# Fitting a helical minibinder to Fusobacterium Gp37

This site on the Gp37 protein of Fusobacterium posed a mixed chemical problem. Its strands presented largely nonpolar side chains, while the surrounding loops carried aromatic rings and charges of both signs. A binder had to cover the oily surface without leaving polar groups stranded away from water.

Target sequence: MITELGNELKKIIEELTASDILPVYTEDDDEATERAPKVFHGFLAPEDAETLIPAICIRTILSKNSLEERRLLTKITIAIFNKDSMEGYEILYSMLEKIMNYIIEKGIIGEKFEVLPEAEWQIPEEQLYPYWIGEIRFSILMAKKYRTDLTNWLNGEEEK

Starting minibinder, 64 residues: MSNKELDKILEKLAGHIVVYILNGGSEEFREKAEQAIEEIKELAKKYPPKTEIHRSVMSYAENV

This is the structural model for those sequences.
């Protein structure tokens, strides 16, 4: 289930990034604050958008079905705020690598979502200073049975 | 308007664009991002791009 995958990923990423205390946009520089990224599954509500960042958004964007399996293409988008460009890039790279490597090394999420090793991250050519944006893409494999007659044979269901 | 005040406005407008990107460029957020882009373009006509944020957001708006 895509909702279950999103909730498990949200939990994992919240725990992994809880110690990443990052700058938040404020209208008054004297009120500068920092916090861990907000982690969302799905879509953000349209509100004071600048206060939502730093944020991490998790979405499953493609589901492919075959006779024996289901594949879920999943995207994690990271946006942070930092007026120091060197620090902004360094933090973005560090977070992209940390999150992607953890998910790959974990291998199985929940009891049924297998992480495929073909993951990538990317950063767009145009950044929107002082925001730093990056994206991780990976696929989840779920085993699934479509053949009820085959299942009956394997389980010895002879009723009848 | 001071450069400091302009920069704060631009940072806020850029935030709306970033949230649109975070949401995968969905139509639900497109209008807010488009409005932000148009406001950036209007400010760029009125004020010279003297700061890093102003040059960055103007460059972004011209390329989208």
């Amino acid at each position: 289930m895509i909702t279950e995958l999103g909730n498990e990923l949200k939990k994992i990423i919240e725990e992994l990034t809880a110690s990443d205390i990052l700058p938040v946009y404020t209208e008054d520089d004297d009120e500068a604050t920092e916090r861990a990224p907000k982690v969302f599954h799905g879509f953000l509500a349209p509100e004071d958008a600048e206060t939502l960042i730093p944020a991490i958004c998790i979405r499953t964007i493609l589901s492919k079905n075959s006779l024996e399996e289901r594949r879920l293409l999943t995207k994690i988008t990271i946006a942070i705020f930092n007026k120091d460009s060197m620090e902004g890039y360094e933090i973005l790279y560090s977070m992209l690598e940390k999150i992607m490597n953890y998910i790959i090394e974990k291998g199985i999420i929940g009891e049924k979502f297998e992480v495929l090793p073909e993951a990538e991250w990317q950063i767009p050519e145009e950044q929107l200073y002082p925001y730093w944006i990056g994206e991780i893409r990976f696929s989840i494999l779920m085993a699934k049975k479509y053949r009820t007659d085959l299942t009956n044979w394997l389980n010895g269901e002879e009723e009848k | 308007m001071s450069n400091k005040e302009l920069d704060k406005i631009l940072e806020k407008l850029a935030g709306h664009i970033v949230v649109y990107i975070l949401n995968g460029g969905s139509e639900e957020f497109r209008e807010k991002a488009e409005q932000a882009i148009e406001e950036i373009k209007e400010l760029a006509k009125k004020y010279p791009p003297k700061t890093e944020i102003h040059r960055s957001v103007m460059s972004y708006a011209e390329n989208v």

All structures and binding effects described here were predicted by computer, and none was measured.

In the starting model, helix 1 of the binder laid V18, V19 and L22 against the nonpolar surface, while its K8, E11 and K12 formed salt bridges. Helix 3 ran along the target loop containing L128 and Y129. Each design was made from the running best, initially this sequence, and compared with it.

## 1. K8R

Replacing lysine with arginine in helix 1 left the ranking about the same. R8 kept the salt bridge to target D29 and the hydrogen bond to the backbone of target T26, but lost contact with E27. Its positive charge still lay near target K83, so the electrostatic balance probably changed little. K8 stayed.

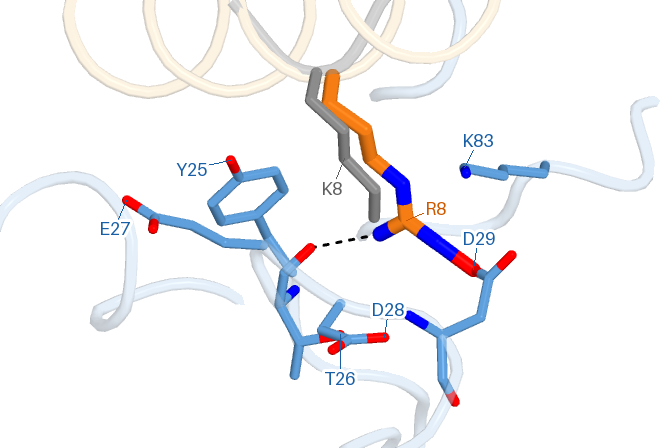
K8R is shown near target T26, E27, D29 and K83, with the old side chain gray, the new one orange and target residues blue. These views use one predicted model apiece and draw its polar contacts as dashes; some don't hold up in repeat predictions, and the text doesn't count them.

## 2. L22D

L22D, near the end of helix 1, was predicted to weaken binding greatly and was dropped. Leucine had nestled among target L44, I53, A55, T77 and A79. The variant could not be placed reliably on the target, plausibly because burying a carboxylate in that largely nonpolar patch would be costly.

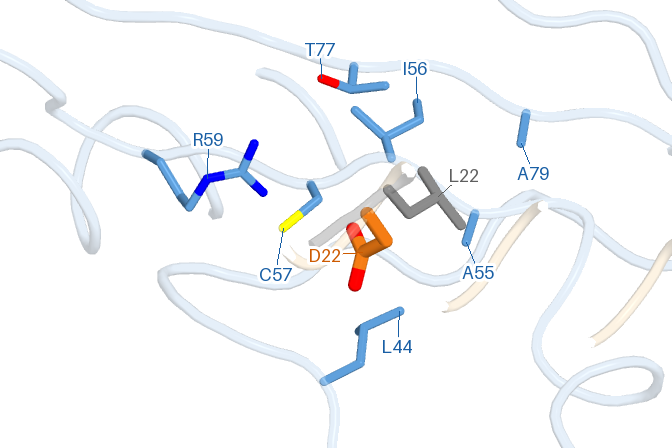
L22D is overlaid on the earlier design's pose, among target L44, A55, R59, T77 and A79.

## 3. K12R

With K12R in helix 1, the design ranked level with the running best, which stood. Lysine had formed a salt bridge with target E27 and rested against E50, whereas arginine only grazed target Y25 and E50. That bridge appeared dispensable, as charge pairs often are when water can compete for them.

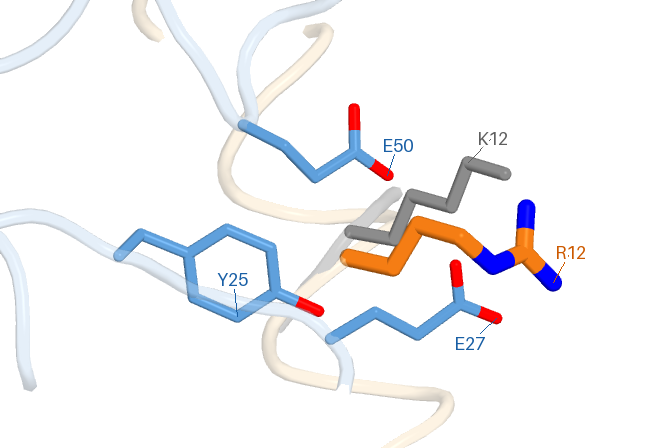
K12R is shown with target Y25, E27 and E50.

## 4. I53W

The binder's I53W, in helix 3, brought neither a predicted gain nor a loss and was not kept. Isoleucine had touched target Y129 and P130, but tryptophan met only Y129, and binder E52 and S56 lost contacts with that tyrosine. New helix 1 contacts, including a hydrogen bond from H16 to target E50, may have compensated.

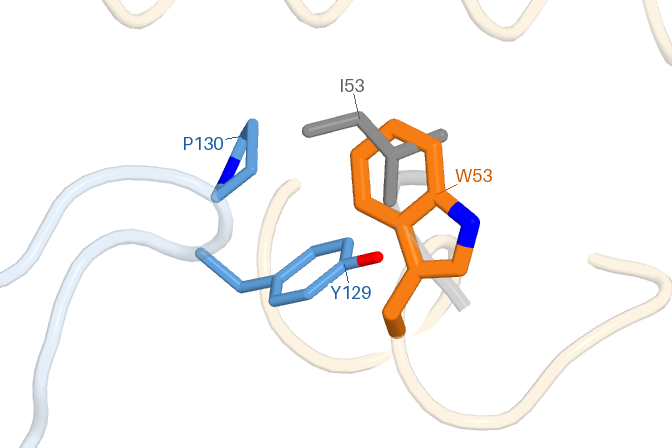
Binder I53W is shown beside target Y129 and P130.

## 5. K12N+H16R

Together, the helix 1 changes K12N+H16R performed much like the running best in silico. N12 exchanged lysine's contacts with target E27 and E50 for a hydrogen bond to Y25. R16 gave up histidine's contact with target A49 and merely brushed E50. Their separate effects could not be resolved, and neither was carried forward.

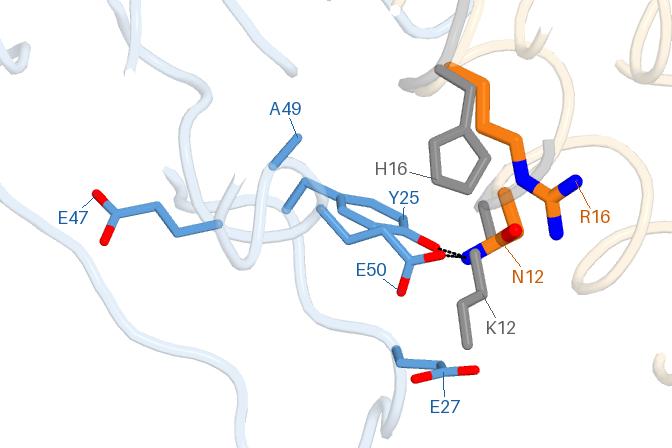
K12N+H16R is shown with target Y25, E27, A49 and E50.

## 6. V57Y

V57Y in helix 3 ranked worse and was set aside. Valine had hardly reached target L128 and Y129, while tyrosine lay against both and hydrogen-bonded to the Y129 backbone. However, binder I53, S56 and Y60 lost contacts with target P130, Y129 and E126, respectively. The larger ring seemed to make its contacts at its neighbors' expense.

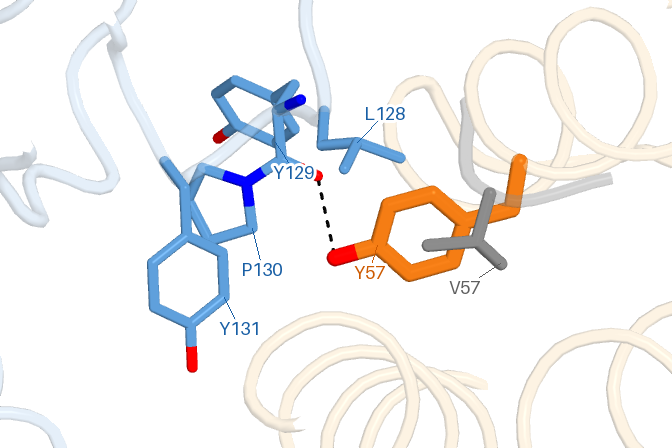
V57Y is shown against target L128, Y129, P130 and Y131.

## 7. V18W

The model judged V18W, within helix 1, less likely to bind. Valine had fitted among target I53, L128, Y131 and I133. Tryptophan kept all but target I53, and binder I21 lost its contact with target I133. The space probably suited a compact side chain better than a broad indole, and V18 remained.

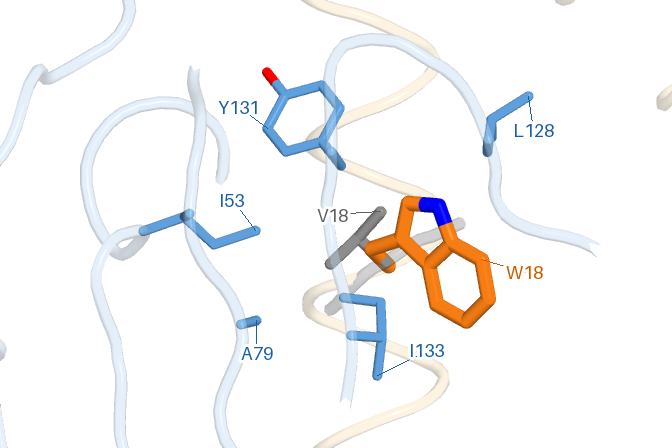
V18W is shown among target I53, L128, Y131 and I133.

## 8. N23S

N23S, at the end of helix 1, was predicted to strengthen binding and became the running best. Asparagine had touched target F43 and L44 and hydrogen-bonded to the L44 backbone, yet serine only skimmed target R59.

The new contacts lay elsewhere: binder E11 settled against target K83, binder K12 met target Y25, and binder H16 hydrogen-bonded to target E50. A smaller residue may have let the helix seat more comfortably. The same contacts had appeared with I53W and V18W, however, so they did not explain the gain alone.

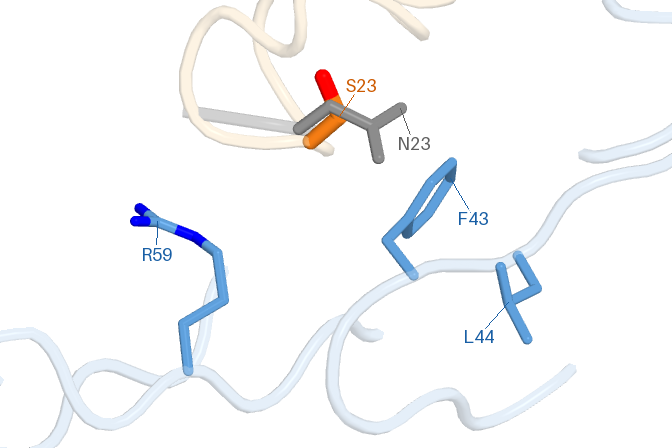
N23S is shown near target F43, L44 and R59.

## 9. K12Q+L22F

On the N23S background, K12Q+L22F in helix 1 underperformed in silico and was discarded. Q12 kept contact with target Y25 but lost E50. F22 retained leucine's partners and also reached target L44, L52 and I56, while binder H16 lost target A49. Crowding by the ring was one possible cause, but neither change was tested alone.

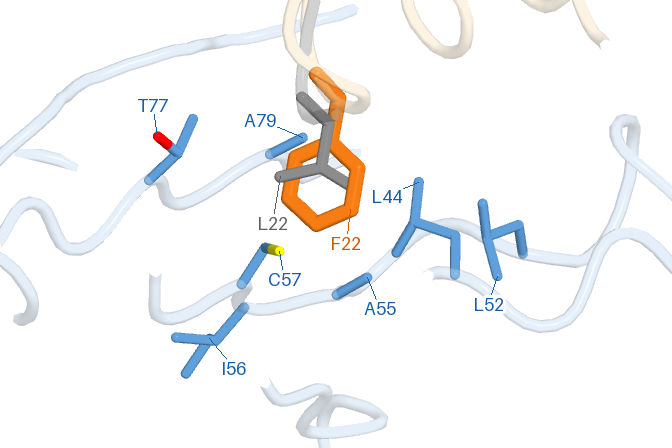
L22F is shown among target L44, L52, A55, I56, C57, T77 and A79.

## 10. G24Q

A large predicted loss followed G24Q, in the loop after helix 1. Glycine had scarcely touched target R59, whereas glutamine leaned on both F43 and R59. Meanwhile, binder A14, H16 and I21 lost interactions with target L128, E50 and I133, respectively. Glycine permits backbone angles that strain other residues, so the change may have distorted the turn. G24 was retained.

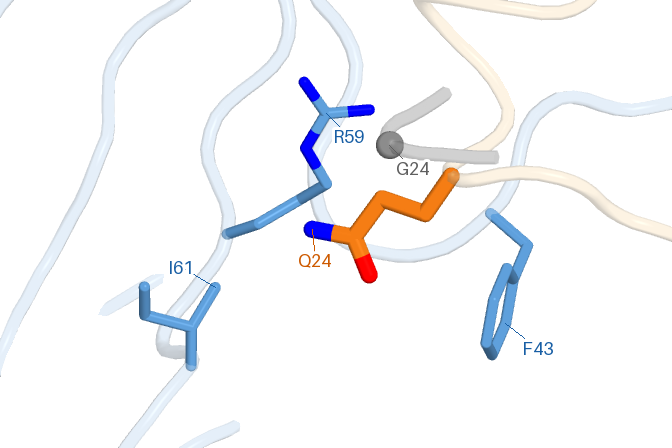
G24Q is shown with target F43, R59 and I61.

## 11. K12R

K12R, now combined with the inherited S23, again ranked about the same and was not adopted. This time arginine touched target Y25 and E50, just as lysine did, and binder S23 gained contact with target L44. Either long, positive side chain seemed to serve at this helix 1 position.

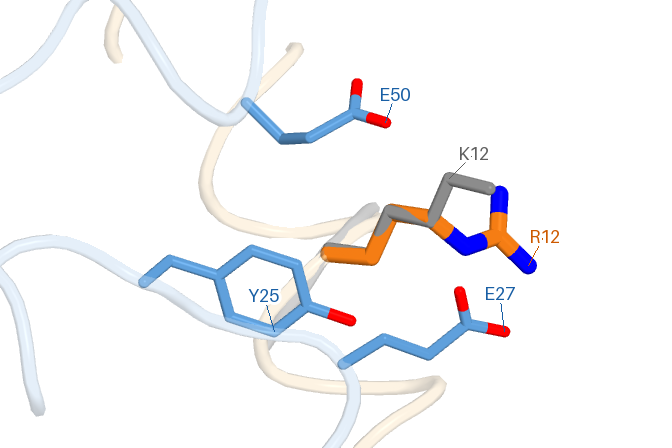
K12R is shown on the N23S background with target Y25, E27 and E50.

## 12. K8L

K8L in helix 1 outperformed the running best in silico and replaced it. Leucine kept the backbone hydrogen bond to target Y25 but gave up lysine's interactions with T26, E27 and D29. It also removed a positive charge near target K83, and that relief may have outweighed the lost salt bridge. Elsewhere, binder S23 and V57 gained contacts with target L44 and L128, while the hydrogen bond from binder H16 to target E50 disappeared.

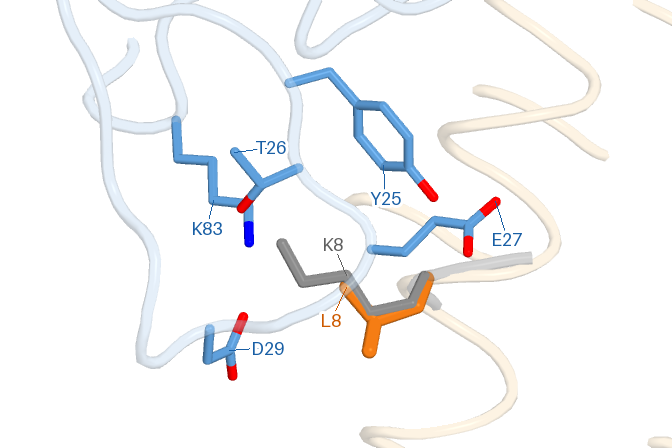
K8L is shown near target Y25, T26, E27, D29 and K83.

## 13. E52W

Predicted binding was essentially unchanged by E52W in helix 3, so the running best stood. Glutamate and tryptophan both rested against target Y129, and binder I53 gained contact with target P130. Extra aromatic surface apparently offered little here.

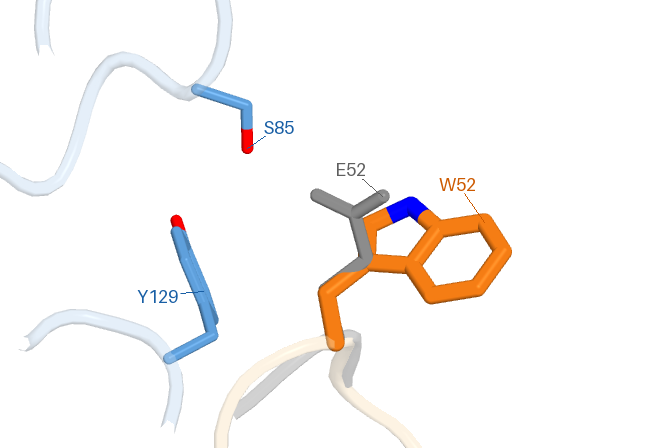
E52W is shown with target S85 and Y129.

## 14. V64Q

Changing the binder's C-terminal residue, V64Q, gave a design that ranked worse. Neither side chain touched the target consistently, so the contacts did not explain the result. An effect on the binder's own fold was possible, and valine stayed.

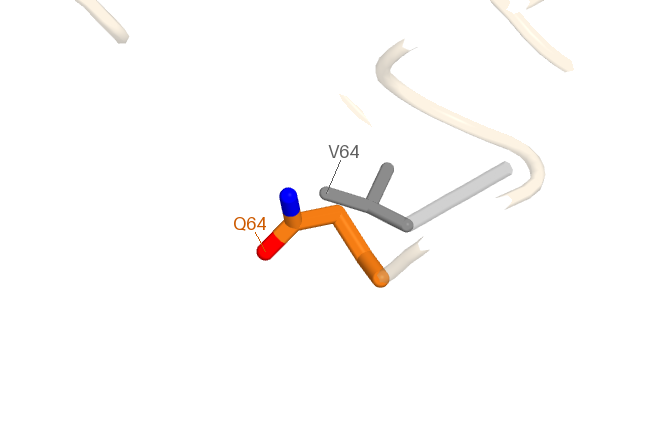
V64Q is shown with no target residue near enough to draw.

## 15. L8K+E28Q

L8K+E28Q, in helices 1 and 2, produced a predicted gain and became the running best. The restored K8 recovered its interactions with target T26, E27 and D29, along with its proximity to K83. Binder E28 had only grazed target L44, and Q28 lightly touched F43, L44 and P46.

This sequence differed from design 8 only by E28Q and outranked design 12, which had itself outranked design 8. That comparison pointed to E28Q as beneficial, without showing that restoring lysine helped. Its faint contacts explained little, but removing a negative charge may have eased the approach to an acidic target.

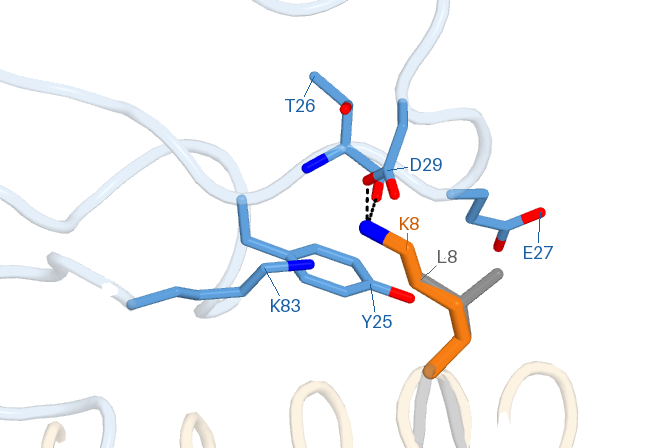
L8K is shown near target Y25, T26, E27, D29 and K83.

## 16. S59Y

S59Y in helix 3 made the design far less likely to bind, by the model, and was not kept. Serine had hardly reached target E126, whereas tyrosine lay against it, and binder I53 gained contact with target P130. These added contacts did not account for the loss, although the ring might have shielded the E126 carboxylate from water.

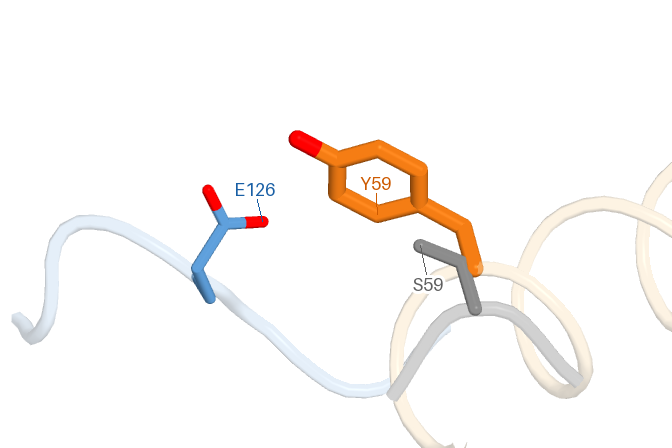
S59Y is shown beside target E126.

## The overall best and what the target wants

Design 15 was the overall best. It carried N23S+E28Q relative to the start and ranked far better than that sequence, with a confidently predicted interface.

Final sequence: MSNKELDKILEKLAGHIVVYILSGGSEQFREKAEQAIEEIKELAKKYPPKTEIHRSVMSYAENV

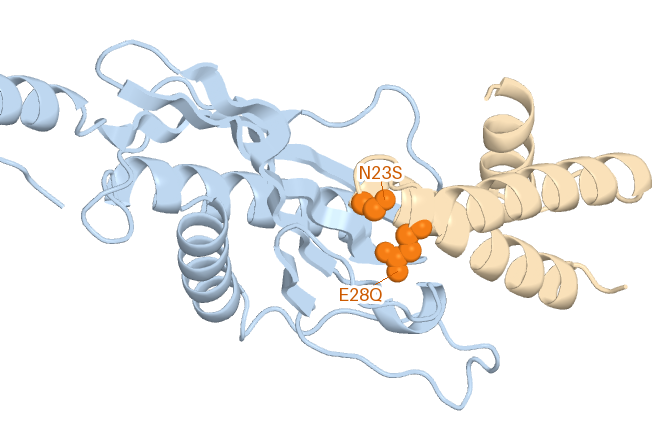
The final complex is shown with the target pale blue, the binder pale orange and the side chains that differ from the start as orange spheres.

The predictions favored a nonpolar face on helix 1, built from binder A14, I17, V18, V19, I21 and L22. Position 18 suited a compact side chain against target I53, Y131 and I133, and position 22 suited leucine against target L44, A55, C57 and T77. Binder E11 and K32 paired with target K83 and D48, while helix 3 covered target L128 and Y129, with binder S56 hydrogen-bonded to the Y129 backbone.

Around this core, the model preferred a small serine at binder position 23, glycine at 24, neutral glutamine at 28 and valine at 64. Position 8 accepted lysine, arginine or leucine, and positions 12, 52 and 53 tolerated the changes tried without improving. The predictions argued against a negative charge at 22, glutamine at 24 and bulky aromatics at 18, 57 or 59. Several larger side chains reached more of the target yet ranked worse, so a new contact was best judged alongside what happened to the rest of the interface.